Biochemist: The target is a GST N-terminal domain-containing protein from Salinivibrio, possibly just one domain: MNSHIWRHLKIRPDDPEGNIMADLNGLSLYHKEHCPFCHKVRAVMTELKLDIPLVDMNANAEEWQRLQTEGGKGMVPCLRIDQGGETQWMYESDDIIEYLRDNFA

The starting design is an antibody Fv: VH: EVQLVQSGAEVKKPGSSVKVSCKASGGSSNIDVLSWVRQAPGQGLEWMGVIVTIFDTLNYAQKFQGRVTITADESTSTAYMELSSLRSEDTAVYYCARAHGHSLAFGSWGQGTLVTVSS VL: NFMLTQPHSVSESPGKTVTISCTRSSGSIESDSLQWYQQRPGSAPTTVIYEGTFRSSGVPDRFSGSIDSSSNSASLTISGLKTEDEADYYCQSADVEKLISVFGGGTKLTVL

How does it sit?

Structural biologist: Binder residues are marked HC (heavy chain) or LC (light chain) and numbered sequentially along each; unmarked residues are the target's. CDR-H1 and CDR-H2 cover the helix bearing Pro36, Phe37, His39 and Lys40. CDR-H3 reaches Met75, Val76 and Glu92, while the LC meets His34 and the Met75 loop. All structures and outcomes here are model predictions, untested by experiment.

Biochemist: HC Asp32 touches Phe37 and forms a salt bridge with Lys40, but lies near Asp94. Is HC aspartate 32 to arginine likely to reinforce the interaction?

Structural biologist: No, it likely undermines it severely. No reliable pose emerges. Arginine presumably turns attraction to Lys40 into repulsion, outweighing any relief near Asp94.

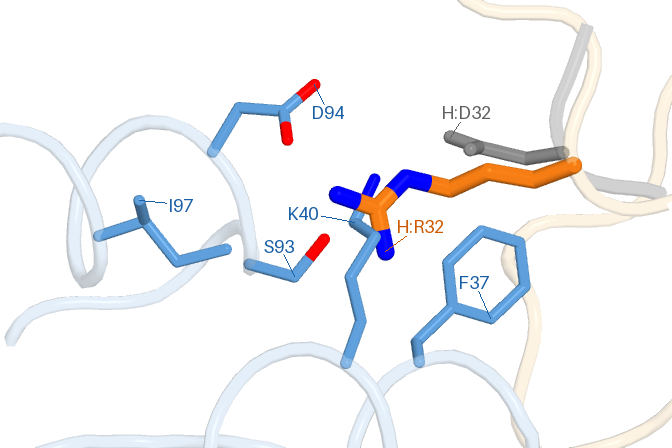
HC aspartate 32 to arginine, overlaid on the earlier pose, with the old side chain gray, the new orange, and target residues including Lys40 and Asp94 blue. Here and below, any dashes link polar atoms that lie close in one sampled model; the text counts only contacts that most of the models share.

Biochemist: Next come HC aspartate 32 to leucine, HC isoleucine 54 to methionine, HC histidine 100 to lysine and HC glycine 101 to phenylalanine. Gain, loss or neutral?

Structural biologist: Beside the salt bridge, HC Ile54 covers Pro36, Phe37 and Lys40, HC His100 hydrogen-bonds to Glu92, and HC Gly101 grazes Phe37. Replacing them is a large predicted loss, with no dependable pose. The missing bridge may contribute, but no substitution is isolated.

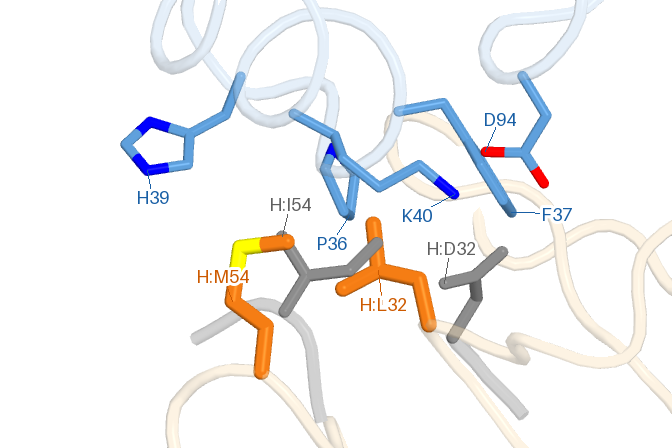
HC isoleucine 54 to methionine and HC aspartate 32 to leucine, overlaid on the earlier pose near Phe37 and Lys40.

Biochemist: HC His102 touches Lys32, Cys35, Trp64 and Met75 and hydrogen-bonds to Val76's backbone. Any binding benefit from HC histidine 102 to proline?

Structural biologist: None; it's a predicted liability. Proline touches only Cys35 and Val76. Lacking both a backbone NH and a polar side chain, it cannot donate hydrogen bonds, which probably matters in this pose.

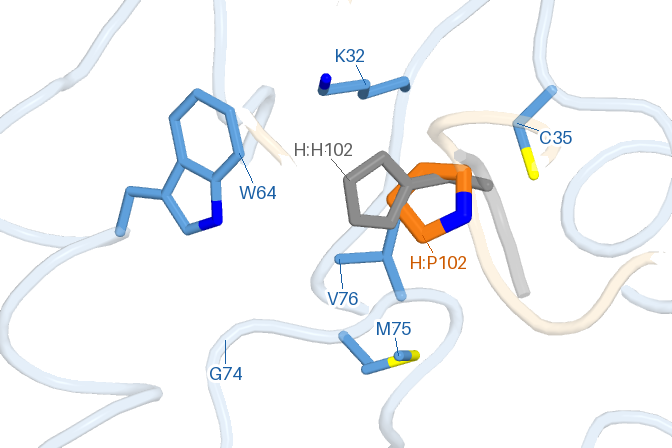
HC histidine 102 to proline near Cys35, Met75 and Val76.

Biochemist: Suppose that proline substitution accompanies HC glycine 101 to aspartate, where glycine only brushes Phe37, Met75 and Val76. Is the effect on affinity positive, negative or null?

Structural biologist: Negative, as modelled. HC Asp101 hydrogen-bonds to Ser93, though near the like-charged Glu92. HC Pro102 touches Met75 and Val76 but again forfeits the Val76 bonds, perhaps the greater cost.

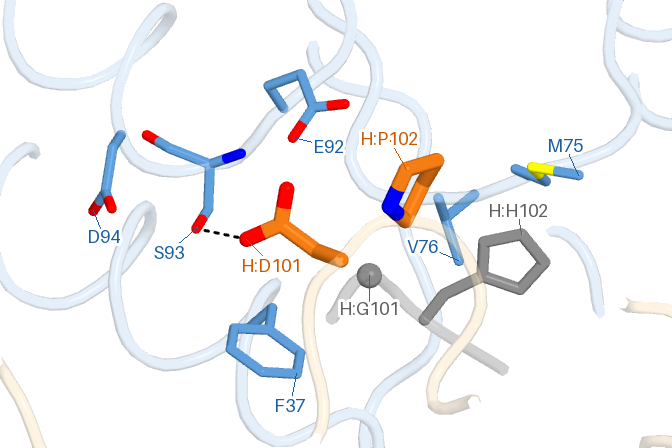
HC histidine 102 to proline and HC glycine 101 to aspartate near Val76 and Ser93, with the old binder overlaid on the new pose.

Biochemist: Now HC glycine 101 to aspartate joins HC serine 103 to glycine, LC phenylalanine 54 to tyrosine and LC glutamate 97 to isoleucine. HC Ser103 has no stable contact, LC Phe54 meets Trp64, Gln68 and Gly74, and LC Glu97 meets His34. Is the interaction reinforced?

Structural biologist: Likely yes, and this becomes the working design. HC Asp101 bonds to Ser93's backbone and side chain, LC Tyr54 lies against Lys73 and Met75, LC Ile97 keeps His34, and HC Gly103 stays uninvolved. HC His102 gains a hydrogen bond to Glu92, and LC Tyr50 one to Lys73. The added bonds plausibly help, but credit belongs to the whole set.

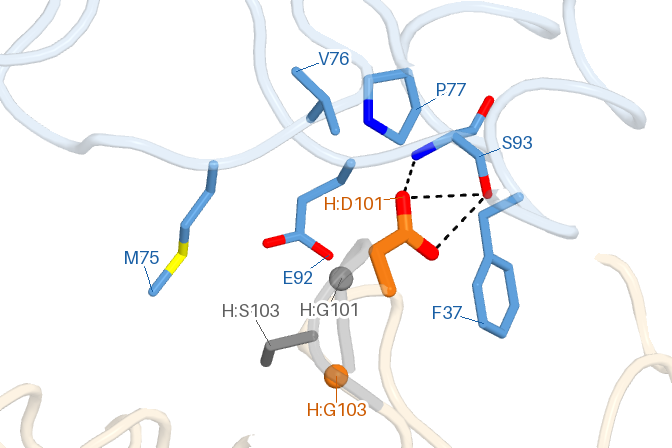
HC glycine 101 to aspartate and HC serine 103 to glycine, with Phe37, Glu92 and Ser93.

Biochemist: How would you label HC valine 33 to leucine, HC phenylalanine 55 to tyrosine, HC aspartate 101 to tyrosine and LC tyrosine 54 to phenylalanine? HC Val33 touches Pro36 and Phe37, and HC Phe55 touches Cys35, Pro36 and His39.

Structural biologist: A predicted loss. The pose shifts, with HC Tyr101 on Met75 and LC Phe54 back by Trp64. Helix contacts largely persist, so the vanished Ser93 bonds and missing LC tyrosine are likelier causes.

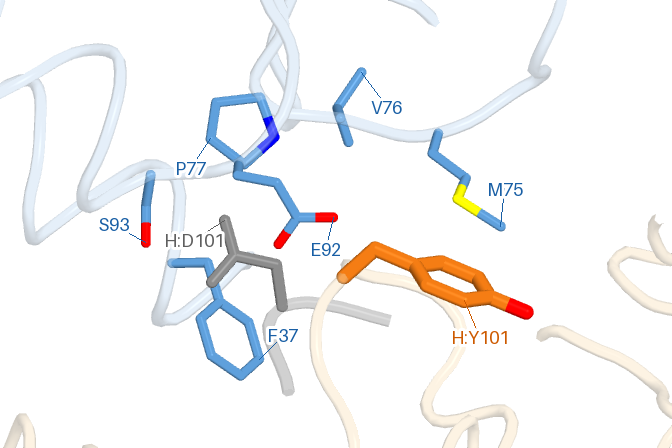
HC aspartate 101 to tyrosine near Met75, Glu92 and Ser93.

Biochemist: HC Ser28 hydrogen-bonds to Asp94, and LC Tyr54 rests on Lys73 and Met75. Any benefit from HC serine 28 to valine with LC tyrosine 54 to phenylalanine?

Structural biologist: No, an expected liability. HC Val28 merely touches Asp94, LC Phe54 trades Met75 for Gly74, and LC Tyr50 loses its Lys73 bond. Either missing hydroxyl could be responsible.

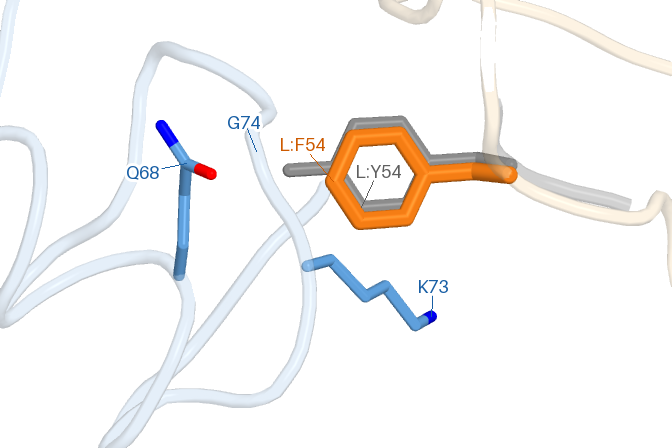
LC tyrosine 54 to phenylalanine near Gln68, Lys73 and Gly74, with the old binder overlaid on the new pose.

Biochemist: This round changes three residues around Pro36: HC valine 33 to isoleucine, HC isoleucine 54 to leucine and HC phenylalanine 55 to tryptophan. It adds LC tyrosine 54 to aspartate, beside Lys73. What is the effect on affinity?

Structural biologist: Strongly negative, by prediction. Without a trustworthy pose, contacts cannot explain it. Reshaped side chains may fit the helix poorly, or the lost LC ring may matter.

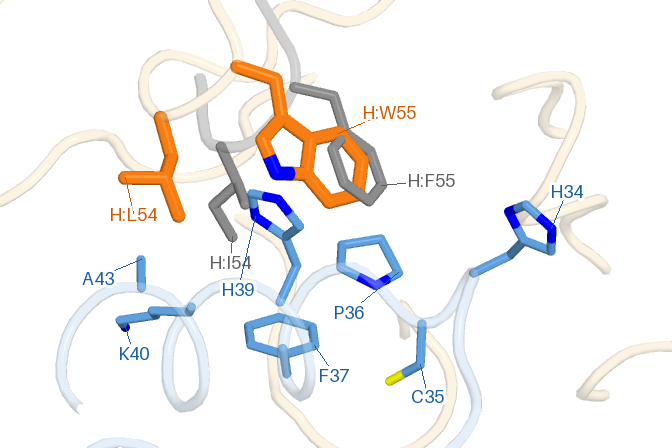
HC phenylalanine 55 to tryptophan and HC isoleucine 54 to leucine near Pro36, His39 and Lys40.

Biochemist: HC Leu58, in CDR-H2, makes no lasting target contact. Does HC leucine 58 to threonine reinforce the interaction?

Structural biologist: Yes, it is predicted to, and it enters the working design. Threonine makes no lasting contact either, and LC Tyr50 loses its Lys73 bond, so the contacts leave this gain unexplained.

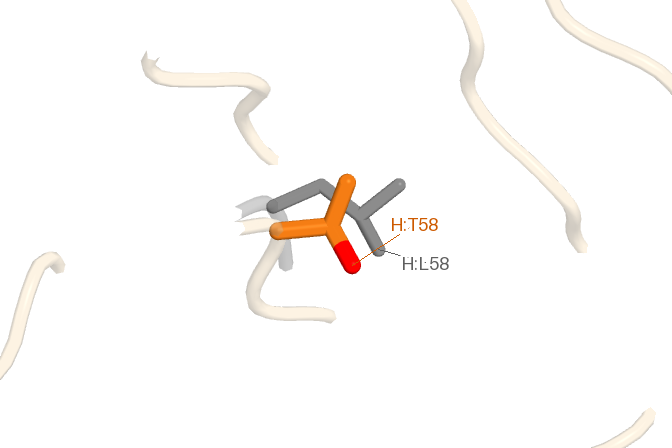
HC leucine 58 to threonine, with no target residue near enough to draw.

Biochemist: Gain, loss or neutral for HC aspartate 32 to methionine, HC valine 33 to leucine, HC valine 52 to isoleucine and LC glutamate 51 to isoleucine? The originals respectively pair with Lys40, cover Pro36 and Phe37, graze Pro36, and touch Met75.

Structural biologist: A large computed loss. All four replacements touch the target, but HC Met32 cannot pair with Lys40's charge. Extra hydrophobic contact seems a poor substitute, though the other changes may contribute.

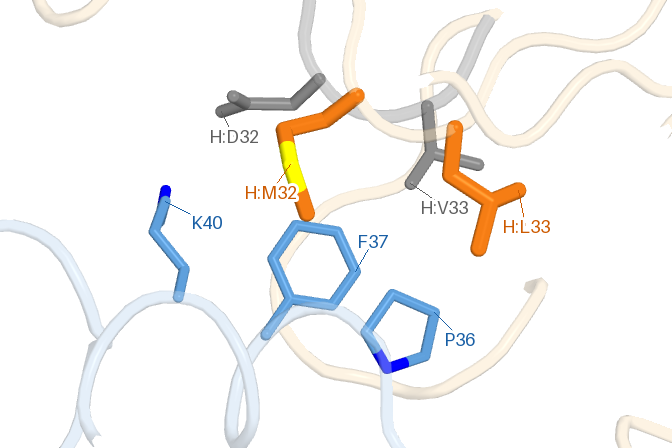
HC aspartate 32 to methionine and HC valine 33 to leucine near Pro36, Phe37 and Lys40.

Biochemist: Any benefit from HC threonine 58 to isoleucine, HC histidine 100 to asparagine, HC aspartate 101 to glycine and LC tyrosine 54 to phenylalanine?

Structural biologist: Beforehand, HC Thr58 is off the interface, HC His100 skims Phe37, HC Asp101 bonds to Ser93, and LC Tyr54 here bonds to Gly74's backbone. The set is a predicted liability. HC Asn100 and HC Gly101 make only glancing contact, and LC Phe54 returns toward Trp64. Losing those bonds probably outweighs gains elsewhere, including a salt bridge from LC Glu51 to Lys32.

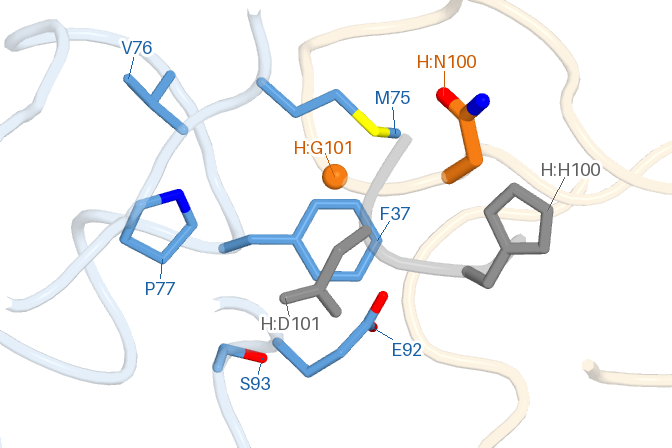
HC aspartate 101 to glycine and HC histidine 100 to asparagine near Phe37, Met75 and Ser93.

Biochemist: LC Ala94, in CDR-L3, has no consistent target contact. Is LC alanine 94 to serine positive, negative or null for affinity?

Structural biologist: About null, as computed, so the working design keeps alanine. Serine finds no target partner either, which probably explains it.

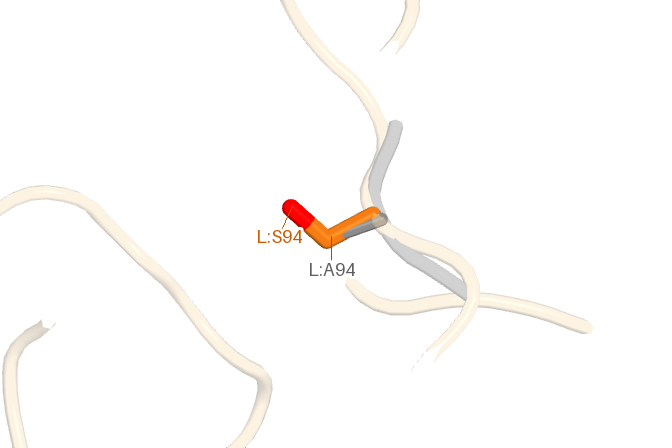
LC alanine 94 to serine, with no target residue within drawing range.

Biochemist: HC Ala99 only grazes Phe37, while HC His102 now touches Met75 and bonds to Glu92. Would HC alanine 99 to isoleucine with HC histidine 102 to proline reinforce the interaction?

Structural biologist: Likely yes; both join the working design. HC Ile99 presses against Phe37, HC Pro102 meets Met75, Tyr91 and Glu92, and LC Val96 reaches Pro36. The charge conflict between HC Asp101 and Glu92 also eases. Proline may be affordable now because there are no Val76 bonds left to lose, although its share cannot be separated from isoleucine's.

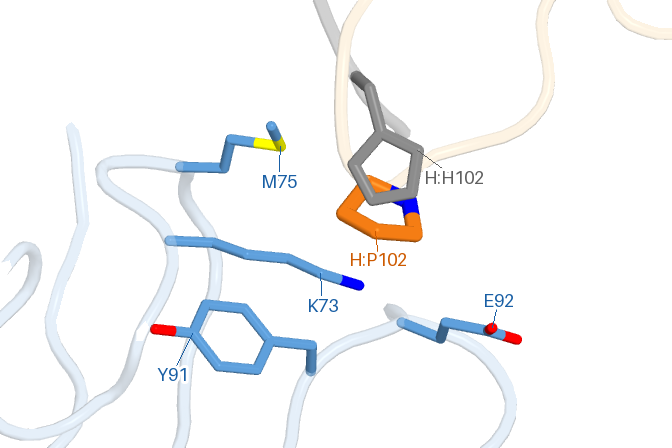
HC histidine 102 to proline near Met75, Tyr91 and Glu92.

Biochemist: HC Asp32 still pairs with Lys40, and HC Leu104 brushes Phe37. What label fits HC aspartate 32 to tyrosine with HC leucine 104 to tyrosine?

Structural biologist: A modelled loss. HC Tyr104 reaches Cys35 and Phe37, but HC Pro102 loses Tyr91, and HC Tyr32 touches Lys40 without a salt bridge. The missing charge is again a plausible cause.

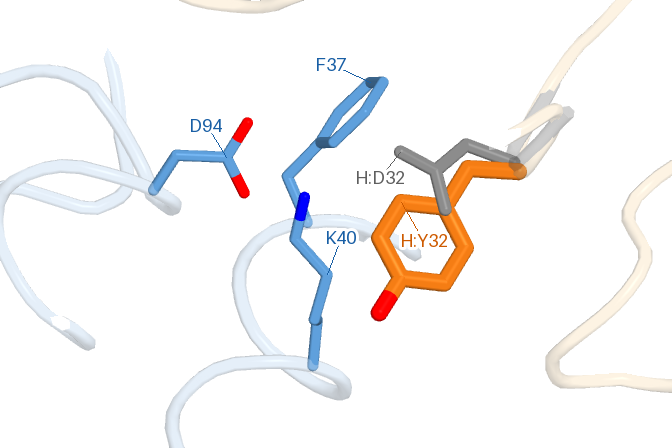
HC aspartate 32 to tyrosine near Phe37, Lys40 and Asp94.

Biochemist: LC Tyr54 lies against Lys73 and Met75. Any benefit from LC tyrosine 54 to phenylalanine alone?

Structural biologist: None; it's a large predicted liability. The ring exchanges Met75 for Gly74, and HC Pro102 loses Tyr91. The hydroxyl may help position the ring, though these modest changes don't fully explain the drop.

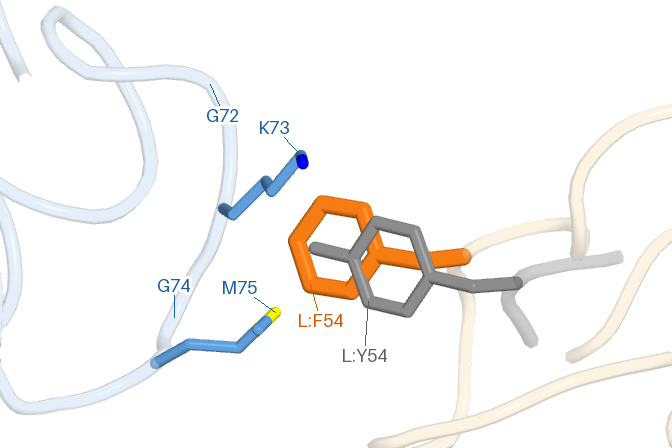
LC tyrosine 54 to phenylalanine near Lys73, Gly74 and Met75.

Biochemist: Which design is best overall?

Structural biologist: The one carrying HC Thr58, HC Ile99, HC Asp101, HC Pro102, HC Gly103, LC Tyr54 and LC Ile97. It has a confidently modelled interface and is predicted to be far better than the start: VH: EVQLVQSGAEVKKPGSSVKVSCKASGGSSNIDVLSWVRQAPGQGLEWMGVIVTIFDTTNYAQKFQGRVTITADESTSTAYMELSSLRSEDTAVYYCARIHDPGLAFGSWGQGTLVTVSS VL: NFMLTQPHSVSESPGKTVTISCTRSSGSIESDSLQWYQQRPGSAPTTVIYEGTYRSSGVPDRFSGSIDSSSNSASLTISGLKTEDEADYYCQSADVIKLISVFGGGTKLTVL

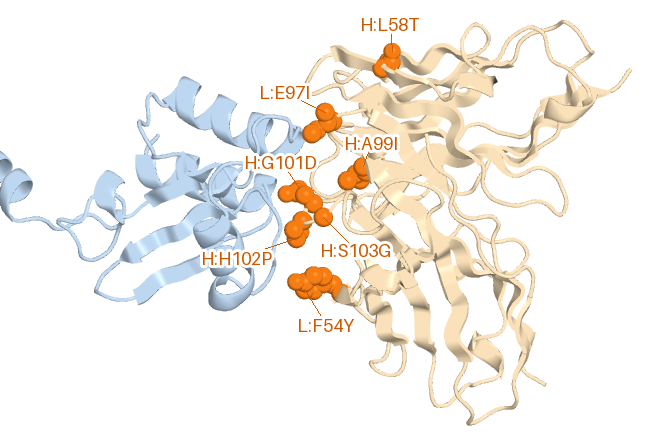
The final complex, target pale blue and binder pale orange, with side chains that differ from the start as orange spheres.

Biochemist: So what does this target want from a binder?

Structural biologist: The predictions favor hydrophobic cover for the Pro36 helix, from HC Val33, HC Ile54, HC Phe55 and HC Ile99, bordered by short polar partners: HC Asp32 for Lys40, HC Asp101 for Ser93 and possibly HC Ser28 for Asp94. Much of that rests on combined substitutions, whereas LC Tyr54, against Lys73 and Met75, and HC Thr58, off the interface, each have individual support.

They disfavor removing the LC Tyr54 hydroxyl, replacing either aspartate, or reshaping several helix contacts at once. HC Pro102 depends on context: it is favored alongside HC Ile99 when it can reach Tyr91, but disfavored where it costs hydrogen bonds to Val76.